Student: The target is a thioredoxin-like fold domain-containing protein from Chloroflexota.

Its sequence is: MNLIKVLGTGCPTCQRLLNDVKSLVENNNWNAEVEYITEIANIMSYGIMSTPALVVDEKVLFVGYPGASKVAKLLKNVLPAR

The starting minibinder is: SFERALKGYSRYNQRRFRDLLEISVNLVIRRRRQGESIEQTLARLRNFLSTDKGKERRRLLAAFDAAADLIRRRVLAAQ

Here is the predicted structure of the unmutated complex.
């Protein structure tokens, strides 16, 4: 099971990423858990100074919302199994 | 000073703020190696901290501002 962390401070773009990720996990039937991380010290410990960001299994996948189609592409590249 | 800025916080928050100091120093060092100035990274960190939604946001910012000279000195000492 993969652990997907959406890092955000509650901004509209952060909520958009969270919703996109949740929909992708559901629609692709990935064996993954989605967490929303809002504590700023925890976010900074990944070397991140901007939100939103996405972390998969403790590895930063991207920082900044790249758009829904890029989110899907990047997640499919790292979550190949159902 | 930074230690004076921590006075009056709970032990939990004092530890949290000390952790932020160490994280901040490490971030500034990394960004400096990538060509970003110390002052550019400190400004980006402060801006990011200002987006915090927690009840301690003002205290967090005050602690960061009080620590800024210490962060600068530690980054320069690390070369």
């Amino acid at each position: 099971m993969n652990l997907i962390k959406v890092l955000g401070t509650g901004c509209p773009t952060c909520q958009r990423l969270l919703n996109d990720v949740k929909s992708l996990v559901e629609n692709n039937n990935w064996n993954a858990e989605v967490e929303y991380i809002t504590e700023i010290a925890n976010i900074m410990s990944y070397g991140i100074m901007s939100t939103p960001a996405l972390v998969v299994d403790e590895k930063v996948l991207f920082v900044g919302y790249p758009g829904a189609s890029k989110v899907a592409k990047l997640l499919k590249n790292v979550l190949p199994a159902r | 000073s930074f230690e004076r800025a921590l006075k009056g916080y709970s032990r939990y928050n004092q530890r949290r703020f000390r952790d932020l100091l160490e994280i901040s120093v490490n971030l500034v060092i990394r960004r400096r190696r990538q060509g970003e100035s110390i002052e550019q990274t400190l400004a980006r960190l402060r801006n990011f901290l200002s987006t915090d939604k927690g009840k301690e946001r003002r205290r967090l910012l005050a602690a960061f501002d009080a620590a800024a000279d210490l962060i600068r000195r530690r980054v320069l000492a690390a070369q």

Tutor: All the structures and binding effects we discuss are computed predictions, not measurements.

Student: What does the replacement F48D do to the binder?

Tutor: It is predicted to impair binding severely. F48, on the binder's third helix, rests against the target's I40, I43, M44, M49, S50 and T51. With aspartate there, the binder cannot be placed reliably. A short, charged side chain is probably a poor substitute for an aromatic ring on this largely hydrophobic patch. F48 stays.

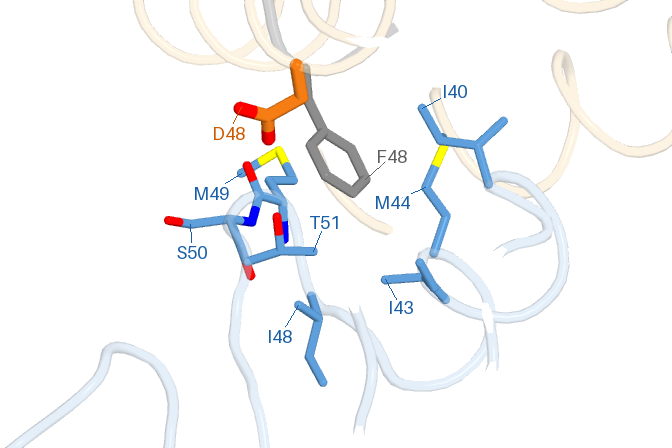
F48D, laid onto the earlier design's pose, with the old side chain gray, the new one orange, and target residues including I40, I43, M44 and M49 blue. The close-ups each come from a single predicted structure, whose polar contacts are dashed; the text follows the consensus of the predictions, so the two can differ.

Student: What about D52L?

Tutor: Computed binding goes up sharply, making this the best design so far. From a binder loop, D52 contacts the target's I40. Leucine keeps that contact and also reaches the target's T9. It likely gives I40 a better nonpolar partner, while avoiding the cost of stripping water from a carboxylate.

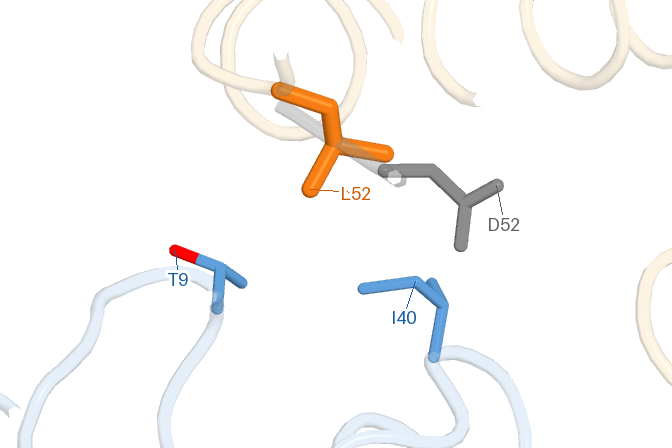
D52L beside target residues T9 and I40.

Student: And I23A, on top of that?

Tutor: Predicted affinity increases. I23, on the binder's second helix, lies against the target's M44 and S45, whereas alanine meets A41 and M44. The smaller side chain may let the binder and target helices settle together more comfortably. The best design so far is now D52L+I23A.

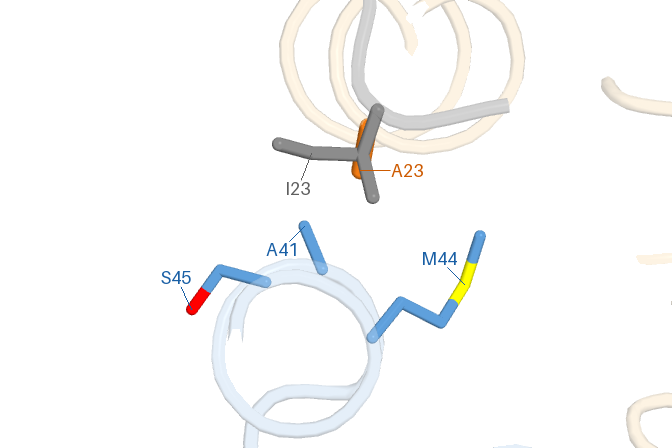
I23A with target residues A41, M44 and S45.

Student: How does the L52F mutant fare?

Tutor: Predicted binding is weaker. Phenylalanine touches the target's T9 and I40, just as leucine does, and the binder's L49 gains contact with I40. The contacts alone don't explain the drop, though a broad, rigid ring may fit here less well than leucine. L52 stays.

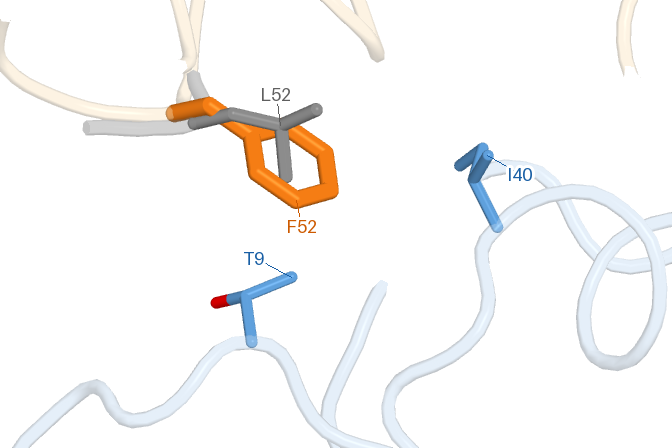
L52F next to target residues T9 and I40.

Student: What happens with L60H?

Tutor: It is predicted to improve binding. Position 60 is on the binder's fourth helix, and both side chains lean on the target's I40, so the contacts give no clear reason. Histidine might suit a partly exposed spot, offering a flat face to I40 and polar edges to water. We carry D52L+I23A+L60H forward.

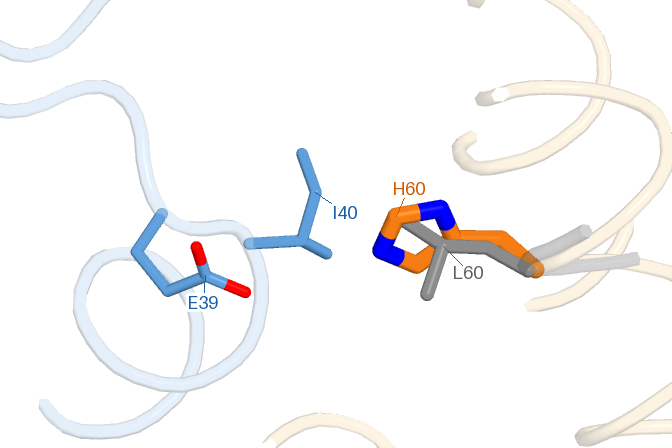
L60H with target residues E39 and I40.

Student: What is the prediction for L20F?

Tutor: Computed binding is about the same. L20, on the binder's second helix, sits against the target's M44. Phenylalanine also reaches I40, but the binder's F48 loses its contact with the target's I43. The gain and loss may offset each other, and L20 is retained.

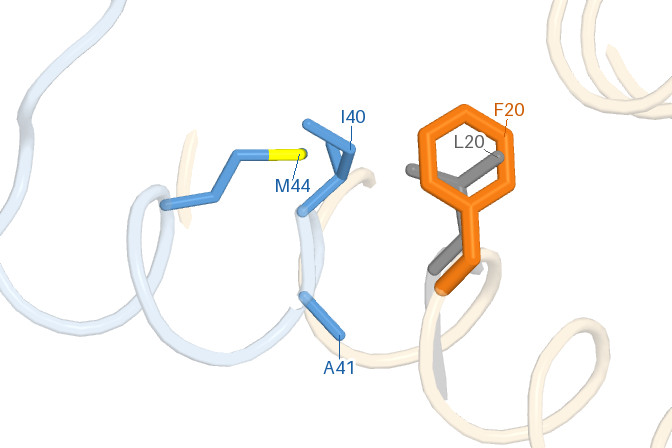
L20F with target residues I40, A41 and M44.

Student: And L45V?

Tutor: It is predicted to be neutral. From the binder's third helix, leucine spans the target's M44 and M49, while the shorter valine reaches only M44. That particular contact with M49 seems dispensable, perhaps because other binder residues also cover it. The replacement is not kept.

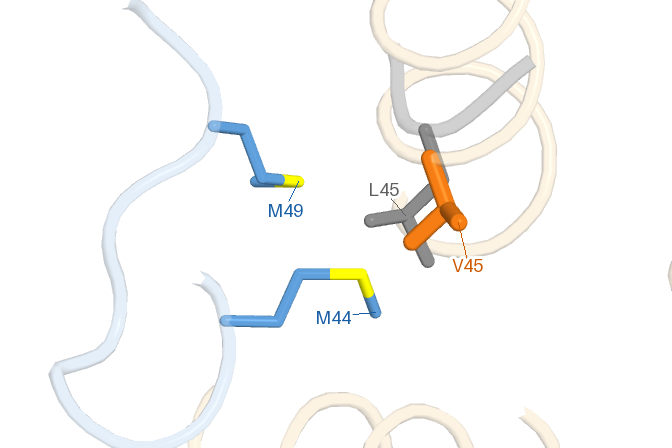
L45V beside target residues M44 and M49.

Student: How about Y12R?

Tutor: Predicted affinity hardly moves. Y12, on the binder's second helix, only grazes the target's E39, and arginine makes no lasting contact with the target. Opposite charges can form a salt bridge, but being in the same neighbourhood does not guarantee one. Y12 remains.

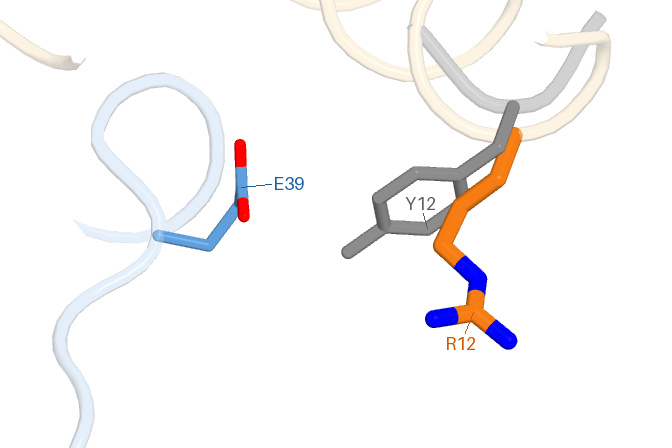
Y12R and target residue E39.

Student: What does R30K do?

Tutor: It leaves computed binding essentially unchanged. R30, further along the same binder helix, brushes the target's Y46 and G47. Lysine keeps the positive charge but finds no steady partner, which suggests that those light contacts contribute little. We keep R30.

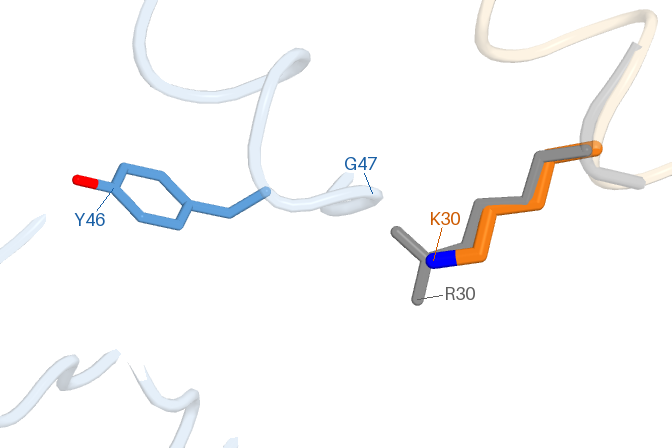
R30K with target residues Y46 and G47.

Student: What about the L49K mutant?

Tutor: It is predicted to be strongly deleterious. L49, on the binder's third helix, makes only glancing contact with the target's I40 in the best design so far, yet the lysine mutant has no dependable bound arrangement. So faint a contact doesn't explain so large a loss. Lysine may bring a charge too near the hydrophobic interface, or disturb the binder's own packing beside F48. L49 stays.

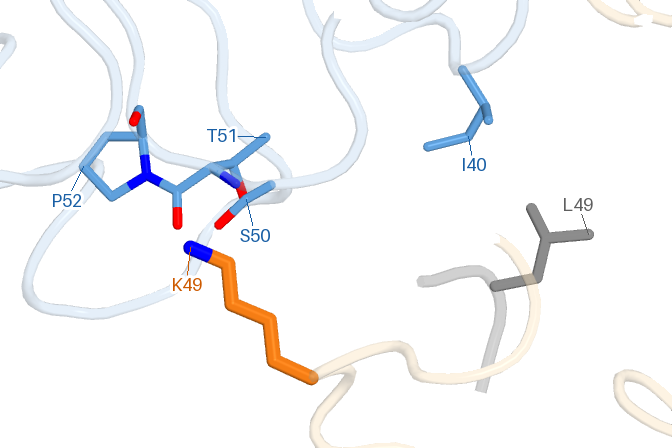
L49K, laid onto the earlier design's pose, with target residues I40, S50, T51 and P52.

Student: How does L27M compare?

Tutor: Predicted binding is about as strong as before. L27, on the binder's second helix, covers G47 and M49 in a target loop. The flexible methionine also reaches the target's M44, while the binder's F48 loses touch with the target's I43. Either nonpolar side chain appears to serve, and L27 is retained.

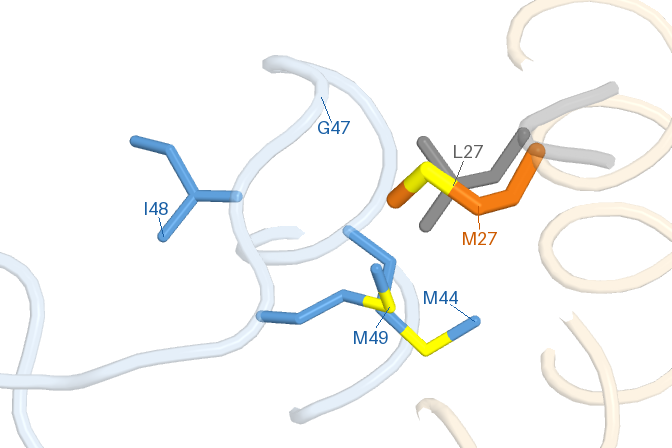
L27M with target residues M44, G47, I48 and M49.

Student: And F48N?

Tutor: Predicted affinity decreases steeply. In the best design so far, the binder's F48 nestles among the target's I40, I43, M49, S50 and T51, and with asparagine no trustworthy pose emerges. Asparagine is uncharged, so charge alone cannot account for both this result and F48D. The likelier shared cause is trading a large hydrophobic ring for a small polar group. F48 is kept.

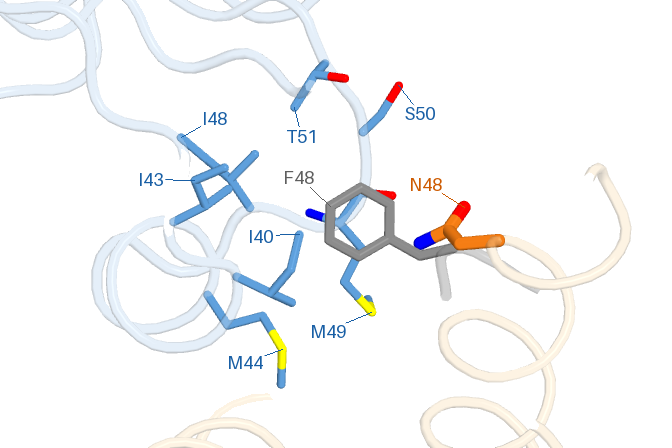
F48N, laid onto the earlier design's pose, with target residues including I40, I43, M49, S50 and T51.

Student: What comes of Y12Q?

Tutor: This replacement is predicted to be neutral. The binder's tyrosine skims the target's E39, and glutamine holds no steady contact. Together with Y12R, that suggests position 12 is peripheral to binding. The design stays as it is.

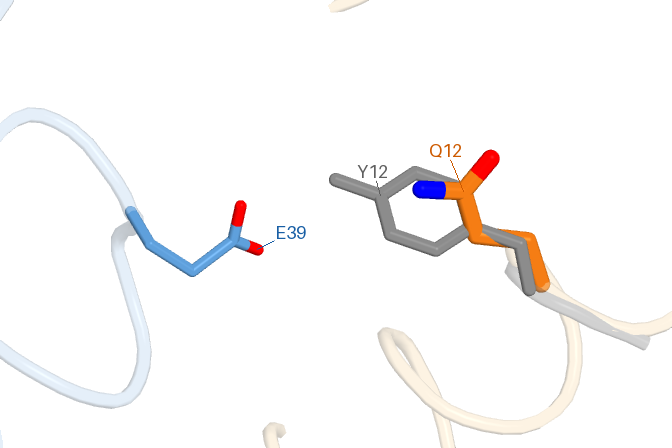
Y12Q and target residue E39.

Student: What does L52F do now that the binder carries H60?

Tutor: Computed binding goes down sharply. Either side chain in the binder's loop still meets the target's T9 and I40, and the binder's L49 again gains contact with I40. This time, though, the binder's R16 no longer packs against the target's E39, and its F48 comes away from I40. With H60 also beside I40, there may be less room to accommodate a ring without shifting its neighbours. Leucine is favored in both settings and stays.

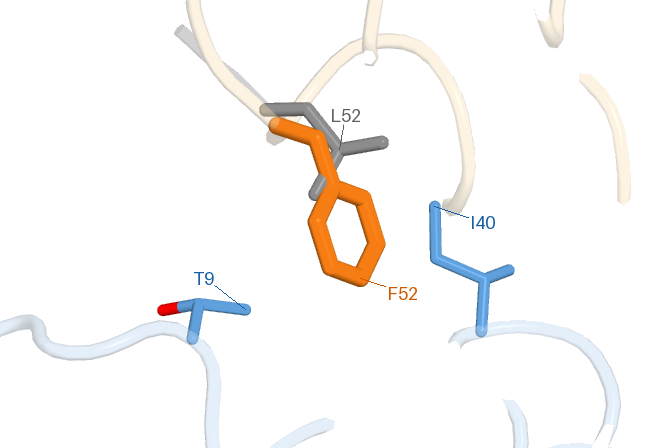
L52F with target residues T9 and I40.

Student: How about D19Q?

Tutor: Predicted affinity is little changed. On the binder's second helix, aspartate and glutamine both just graze the target's A41. The negative charge seems to matter little there, and D19 remains.

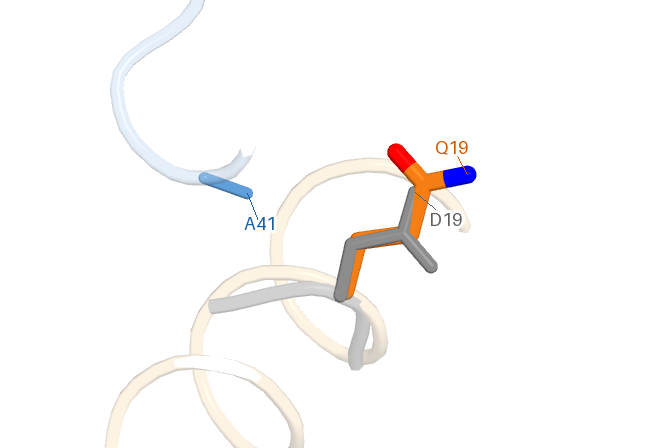
D19Q beside target residue A41.

Student: And the L27I mutant?

Tutor: Computed binding stays roughly level. Isoleucine keeps leucine's contacts with the target's G47 and M49 and adds M44. Elsewhere in the binder, L49 gains the target's I40, while A23 loses A41 and L45 loses M44. As with methionine, the packing seems to be redistributed without net benefit, so L27 stays.

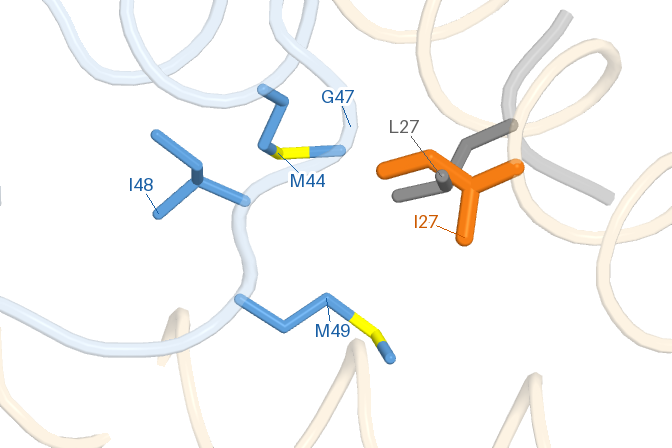
L27I with target residues M44, G47, I48 and M49.

Student: Which design is best overall?

Tutor: D52L+I23A+L60H. Its predicted binding is far stronger than the starting design's, and its interface is modelled with confidence.

Its sequence is: SFERALKGYSRYNQRRFRDLLEASVNLVIRRRRQGESIEQTLARLRNFLSTLKGKERRRHLAAFDAAADLIRRRVLAAQ

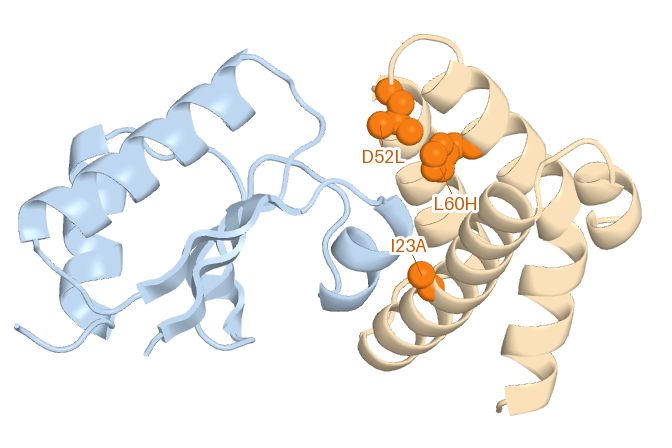
The whole final complex, with the target pale blue, the binder pale orange, and the side chains changed by I23A, D52L and L60H as orange spheres.

Student: What does this target want from a binder?

Tutor: The predictions favor nonpolar cover for the target's helical I40, I43 and M44 and its loop residue M49. On the binder, that means a large hydrophobic ring at 48, with leucine beside it at 49. They favor leucine over aspartate or phenylalanine at 52, a small alanine at 23, and histidine over leucine at 60.

The binder's L20, L27 and L45 complete the hydrophobic surface and tolerate the nonpolar alternatives tried. Its R16 forms a salt bridge with the target's E39, and its R44 lies against M49, although no mutant tests either. The replacements at binder positions 12, 19 and 30 make little predicted difference.

Above all, the predictions argue against small polar or charged residues at 48, lysine at 49, and a bulky ring at 52.